Mutating a minibinder against an RNA 2',3'-cyclic phosphodiesterase

The target was the RNA 2',3'-cyclic phosphodiesterase of a Candidatus Acetothermia bacterium. The site lay mainly along one helix and a neighboring loop and strand, where hydrophobic and charged residues mingle.

Target sequence: MRLFFCVELDDAAKRDLGCLIEHLKPRCGDAKWVAPENLHLTLRFLGEVGEDRLGELENLAQTVAGEFRPFTLELGKLSAFPSPKRARVLWVGPVKGEDRFVELMRAVEEGVRRLGFKPETKDPTAHVTMARFRSPRDLSGLLAEVEFKDVLPVEVREITLMRSTLRPEGPIYTPVFRVPLGGS

Starting minibinder, 91 residues: MSEAHLRAVRLVLEVQREHLEALREAARRGDREAMERAFARMRALEGLMRSWRAMERDPERGPGLSPEYRETYRELFAVYREAKRVYRAAQ

Computed backbone of the complex, before any changes:
């Protein structure tokens, strides 16, 4: 099973980001755009995982979730990986609440390492992927032009283990379990 | 160009109308938290509206915009103006 831990977005946030995506599409050229129903905040990609490990992943999620209270992100930073000038991934990130989200990402990372998963090598960055490009694109002009400040509240209330199933028309995401943060 | 842009402006108009209705409903029941959430979502999309305004004013791109695009954009601006009025009245 291809699995990842994430924070899901509510329907309103997905529709608002859908507006941003439709706004950007005619200005970006060819890209693989994330369907609005698939938008999420990744906590940790796990890769291919056997079904026999789901119990320990749920226990991990319960332990990590119990260490956090629900909190709010405010999404508004439009950016790209590895950089706006050499964009391969176009994304939106937080202008507020990032430190708390990164703490959650690190707690999940620490937990999955104890279960024997290969350590993540990159520093955590809270983001919602909107598009991927086959080859690097210079989006620096576009990103300077589009203002998106202080604007999209996202409630972080639970950790989801998500299954990704690849289809010809794109990935299908199916929740395996959801664990609420403490005090929610 | 103008067809893809029109689709985007129409979607934002639809979504902003939904947010305006949520704002009005929250105002009617005195739910300040819901009012702040609805208006925050409308502000989130304001940057897109400014981006389209800049494009409309571009001497190379503006003349290619259809009457349907300009009409939809005007309606979008009116919805956002009404939202600001409702929000301020409840402060």
């Amino acid at each position: 099973m291809r699995l990842f831990f994430c924070v899901e977005l509510d329907d309103a946030a997905k529709r608002d980001l859908g507006c941003l995506i439709e706004h950007l599409k005619p200005r970006c050229g060819d890209a693989k755009w994330v369907a609005p129903e698939n938008l999420h905040l990744t906590l940790r990609f796990l890769g291919e995982v056997g079904e026999d490990r789901l119990g320990e992943l749920e226990n991990l999620a319960q332990t990590v979730a119990g260490e956090f209270r629900p909190f709010t992100l405010e999404l508004g930073k439009l950016s790209a990986f590895p950089s706006p000038k050499r964009a391969r991934v176009l994304w939106v990130g937080p202008v507020k609440g990032e430190d708390r989200f990164v703490e959650l990402m690190r707690a999940v990372e620490e937990g999955v390492r104890r279960l024997g998963f290969k350590p993540e090598t990159k520093d955590p960055t809270a983001h919602v992927t909107m598009a991927r490009f086959r080859s690097p694109r210079d989006l620096s002009g576009l990103l300077a032009e589009v203002e998106f400040k202080d604007v999209l509240p996202v409630e972080v209330r639970e950790i989801t283990l998500m299954r990704s199933t690849l289809r010809p028309e794109g990935p299908i995401y199916t929740p395996v379990f959801r664990v609420p943060l403490g005090g929610s | 160009m103008s067809e893809a842009h029109l689709r985007a402006v129409r979607l934002v108009l639809e979504v902003q109308r939904e947010h305006l209705e949520a704002l009005r409903e929250a105002a009617r029941r005195g739910d300040r938290e819901a009012m702040e959430r609805a208006f925050a979502r409308m502000r989130a999309l304001e940057g897109l509206m400014r981006s389209w305004r800049a494009m409309e004013r571009d001497p190379e791109r503006g003349p290619g915009l259809s009457p349907e695009y300009r009409e939809t954009y005007r309606e979008l601006f009116a919805v956002y103006r009404e939202a600001k009025r409702v929000y301020r009245a409840a402060q």

All structures and binding effects described here were predicted by computation, and none was measured.

In the starting design, the first parent, binder helix 1 laid Leu11, Val12 and Val15 against target Cys19. Binder Glu14 and Glu18 paired with target Arg15, and binder His19 hydrogen-bonded to target Asp16. From helix 2, Arg41 formed salt bridges with target Asp10 and Asp16, while Ala44, Leu45 and Leu48 added nonpolar contacts.

The predicted effect of A4K/A44K/M49L was strongly negative. In the parent, binder Ala4 touched target Pro26, Ala44 faced target Phe148 and Val151, and Met49 had no stable contact. The mutant could not be placed reliably, so its contacts were unknown. A lysine charge beside the hydrophobic pair was a plausible cause.

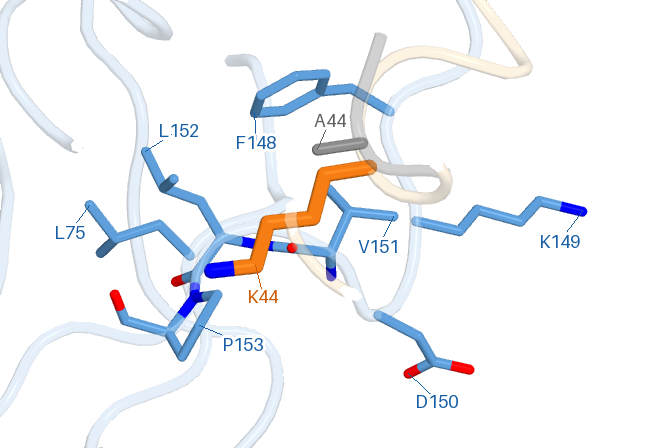
A44K overlaid on the parent's pose near target Phe148 and Val151, with the old side chain gray, the new one orange and target residues blue. In every panel, a dashed line is a polar contact in that particular model; the text follows the consensus of the predictions, so the two can differ.

R41W/A44M had a large negative predicted effect, and no dependable binding mode emerged. Tryptophan could not reproduce the salt bridges from binder Arg41 to target Asp10 and Asp16. Bulky replacements one helical turn apart may also have crowded the interface.

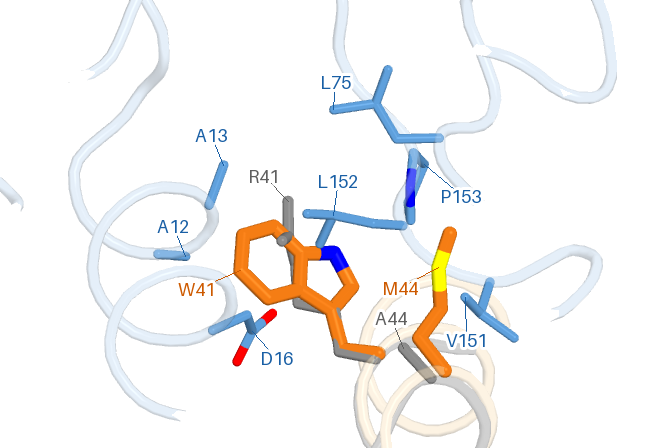
R41W/A44M overlaid on the parent's pose near target Ala12, Asp16, Val151 and Leu152.

For H5E/L11E/P59A, the prediction was sharply negative. Binder His5 had rested on target Pro26 and Leu11 on target Cys19 and Glu22, while Pro59, in a binder loop, made no lasting contact. The new pose was uncertain, but Glu11 would trade a nonpolar contact for likely repulsion from target Glu22.

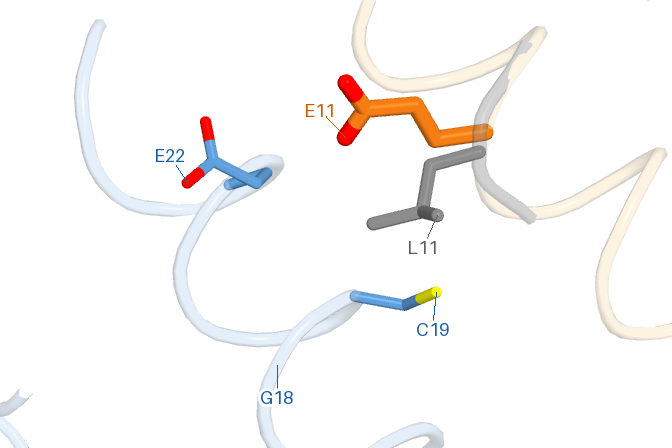
L11E beside target Gly18, Cys19 and Glu22.

Mutant R7L/L11A/L48K came out strongly negative in the prediction, without a reliable pose. It removed the charge that paired binder Arg7 with target Glu22 and shortened binder Leu11. It also put a lysine where Leu48 had met target Cys19, Leu20 and His23. Any of these could have done the damage.

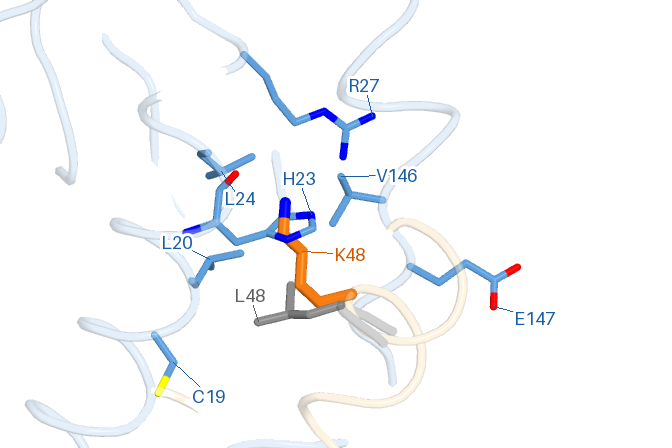
L48K overlaid on the parent's pose near target Cys19, Leu20, His23 and Arg27.

With R7E/E18K/A44S, the predicted effect was large and negative. Binder Arg7 and Glu18 had paired with target Glu22 and Arg15, respectively, so the reversals probably set like charges together. Ser44 added a hydroxyl where alanine had faced hydrophobic target residues. The model was too uncertain to show new contacts.

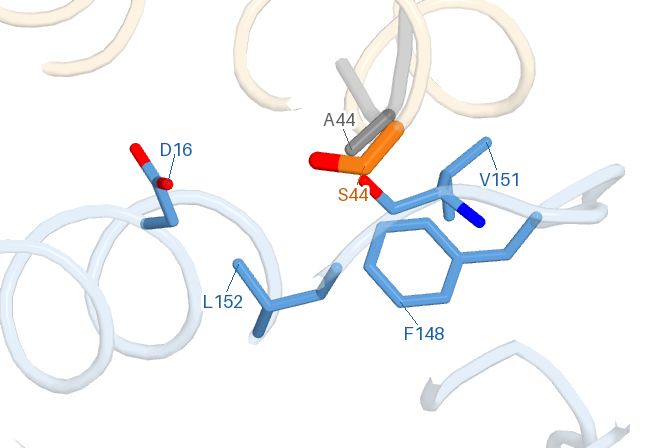
A44S overlaid on the parent's pose near target Phe148, Val151 and Leu152.

A8K/V15S was predicted to be strongly negative and had no settled placement. Binder Ala8 had sat against target Glu22, and Val15 against target Arg15 and Cys19. Lysine might have paired with the glutamate, but any such gain was apparently outweighed by its bulk or by the loss of valine's nonpolar surface.

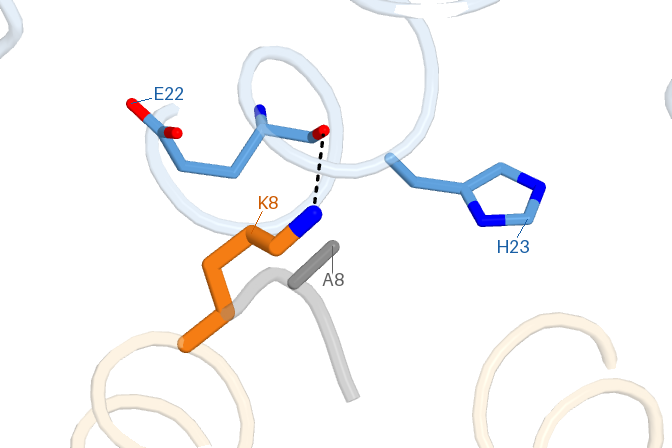
A8K beside target Glu22 and His23.

A large negative effect was predicted for V15S/R43F, whose pose was unresolved. Binder Arg43 had no consistent target contact in the parent. Because this mutant and the previous one shared V15S, suspicion fell on weaker packing against target Arg15 and Cys19, although serine was never tested alone.

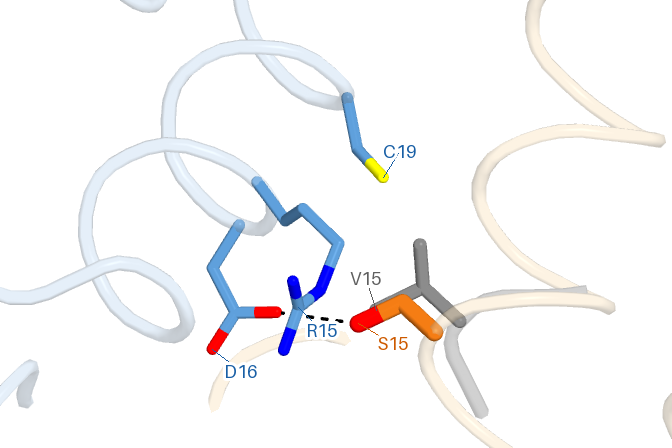
V15S beside target Arg15, Asp16 and Cys19.

H19K/R41M gave a strongly negative prediction. Both original binder residues had engaged target Asp16, His19 through a hydrogen bond and Arg41 through a salt bridge. Changing them together may have left that carboxylate poorly satisfied, though there was no trustworthy pose in which to check.

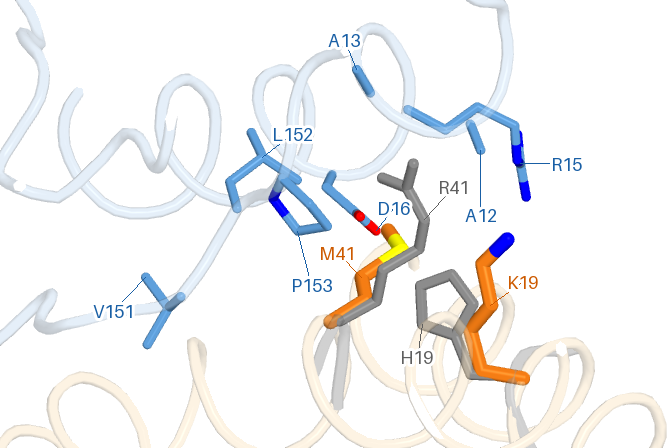
H19K/R41M overlaid on the parent's pose near target Ala12, Asp16 and Pro153.

The computed effect of H19N/S51H was heavily negative, and the binder's position was uncertain. Binder His19 had hydrogen-bonded to target Asp16, and Ser51 to target Arg27. Both replacements can form hydrogen bonds, but their different reach and shape may not have suited these partners.

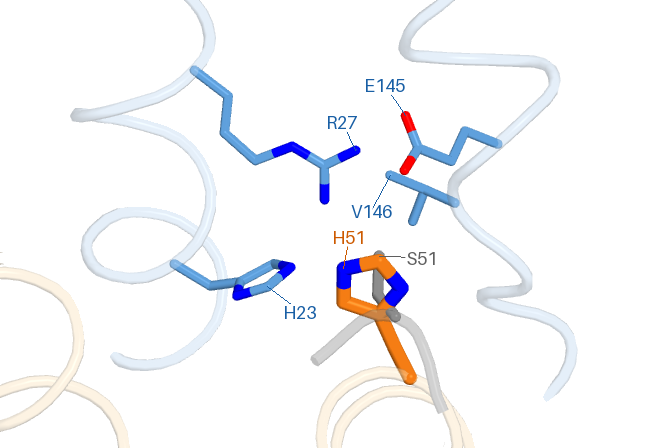
S51H beside target His23, Arg27 and Glu145.

For R7H/L11F/L45Y, the predicted effect was strongly negative. Binder Leu11 and Leu45 had both contacted target Cys19, where aromatic rings may have been too large. Histidine was also unlikely to preserve the salt bridge from Arg7 to target Glu22. No reliable complex was available to separate these explanations.

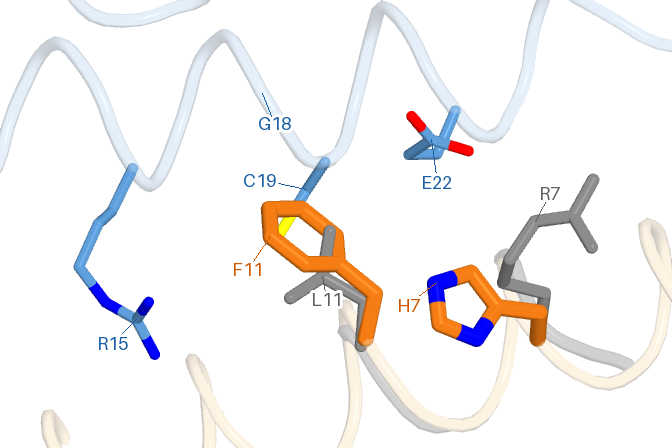
R7H/L11F overlaid on the parent's pose near target Cys19 and Glu22.

A4Q/A44F had a large positive predicted effect and became the parent. Binder Gln4 touched target Pro26, as alanine had. Phe44 kept the contacts with target Phe148 and Val151 and extended to Leu152. Nearby, binder Ala40 gained a contact with target Pro153 and Arg41 lost one, Leu48 lost target Cys19 and His23, and Arg37 approached the like charge of target Arg157. Better filling of the hydrophobic patch by Phe44 seemed the likeliest benefit, but the two mutations were not separated.

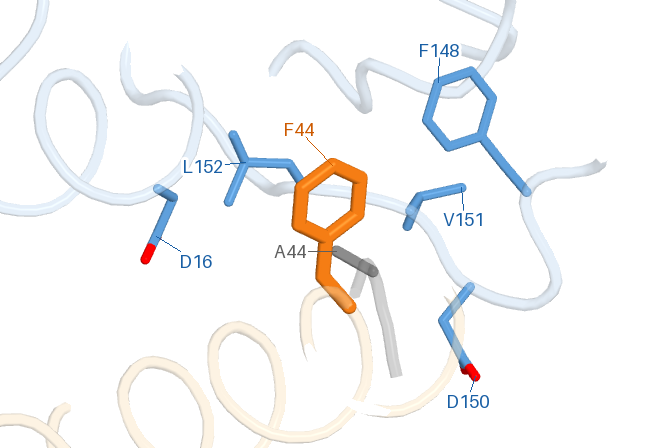
A44F beside target Phe148, Val151 and Leu152.

The prediction for A40R/R41M/W52A was positive, and all three mutations were carried into the new parent. Binder Arg40 stayed against target Pro153 and added a salt bridge to Glu74. Met41 gave up arginine's salt bridges and lay against target Ala12, Asp16, Leu152 and Pro153. Binder Arg37 left target Arg157, paired with Asp10 and hydrogen-bonded to the Pro153 backbone. Ala52 only grazed target His23, where tryptophan had rested.

R41M had fared badly alongside H19K. Here it may have been accommodated because binder His19 remained, Phe44 was present and Arg37 took over the pairing with target Asp10.

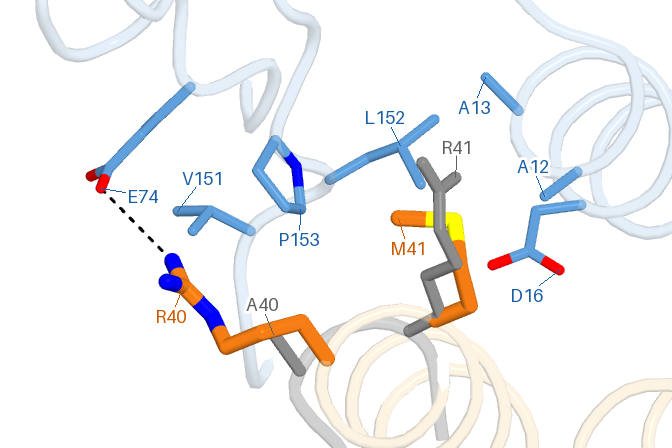
A40R/R41M beside target Asp16, Glu74, Leu152 and Pro153.

R40S/M41H/R57N was predicted to be about neutral, so the parent was kept. Binder Ser40 still touched target Pro153 but lacked the bridge to Glu74, and binder Arg37 lost its polar contacts. His41 lay against target Ala12, Ala13 and Asp16, no longer reaching Leu152 or Pro153, and its new hydrogen bond to Asp16 may have offset the losses. Binder position 57 had no stable contact before or after.

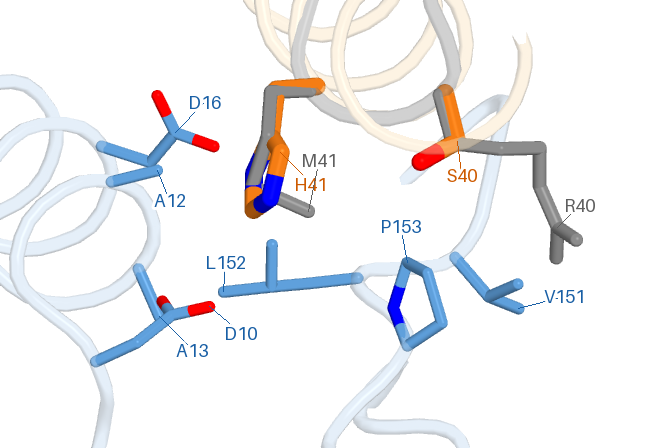
R40S/M41H beside target Ala12, Ala13, Asp16 and Pro153.

With H5Y/M41R/E56L, the predicted effect was negative. Binder Tyr5 kept the contact with target Pro26, and position 56 remained without a steady partner. Arg41 recovered its bridges to target Asp10 and Asp16 and bonded to the Pro153 backbone. However, binder Arg37 lost its own links to Asp10 and Pro153, and His19 lost target Ala12. The two arginines may have competed for partners, though the other mutations could have contributed.

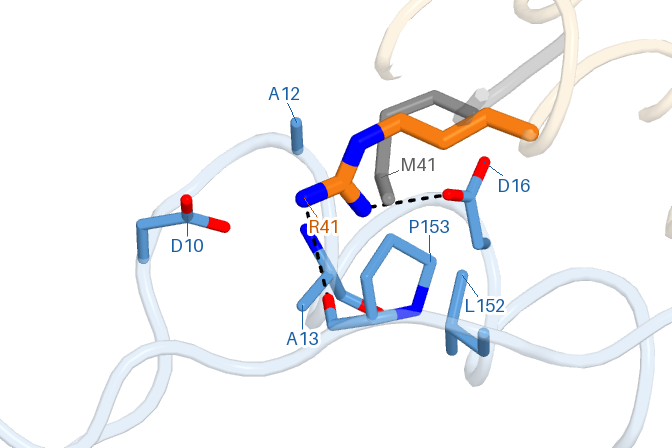
M41R beside target Asp10, Asp16 and Pro153.

A8Y/H19I produced a strongly negative prediction. Binder Tyr8 kept alanine's contact with target Glu22 and added a hydrogen bond to His23, but binder Gln4 and His5 came away from target Pro26, suggesting that the ring displaced that end of helix 1. Ile19 lost histidine's contact with target Ala12 and its hydrogen bond to Asp16. New contacts on helix 2, including Phe44 with target Leu20, evidently did not compensate.

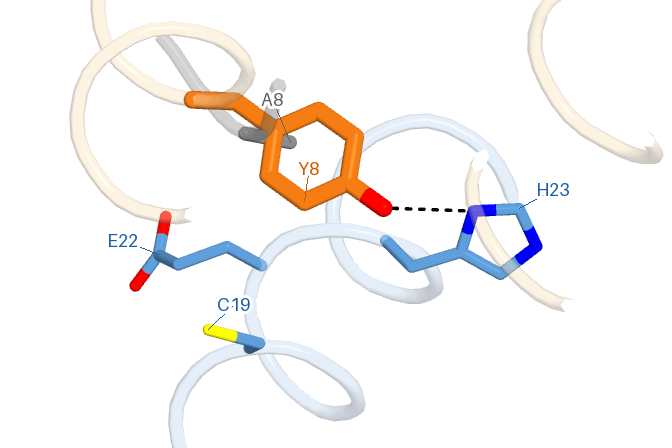
A8Y beside target Cys19, Glu22 and His23.

The best design was A4Q/A40R/R41M/A44F/W52A, with a confidently modelled interface and a large positive predicted effect relative to the start.

Final sequence: MSEQHLRAVRLVLEVQREHLEALREAARRGDREAMERAFRMMRFLEGLMRSARAMERDPERGPGLSPEYRETYRELFAVYREAKRVYRAAQ

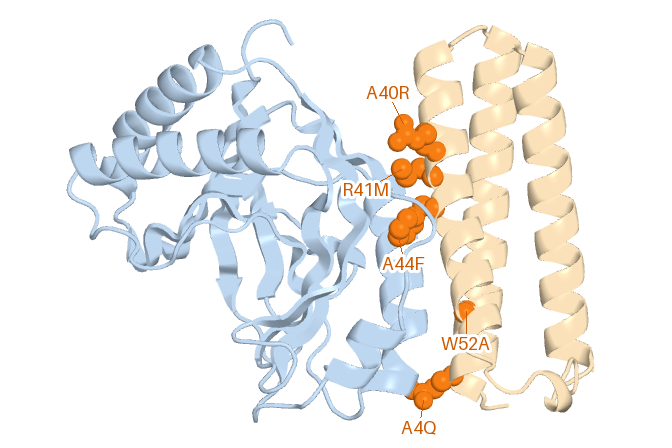
The final complex, with the target pale blue, the binder pale orange and side chains that differ from the start as orange spheres.

Overall, the predictions favored a nonpolar center with matched charges around it, although every mutant combined mutations and single-position preferences remained inferences. Aliphatic binder residues at 11, 12, 15, 45 and 48 surrounded target Cys19, and phenylalanine at 44 covered target Phe148, Val151 and Leu152. At the edges, binder Glu14 and Glu18 paired with target Arg15, and His19 bonded to target Asp16. Methionine at 41 suited a binder whose Arg37 and Arg40 reached target Asp10 and Glu74, though His41 with Ser40 did about as well.

The predictions favored keeping binder position 8 small and histidine at 19. They disfavored designs with polar or charged side chains at 11, 15, 44 or 48, aromatic rings at 11 and 45, or like charges facing target Arg15 and Glu22.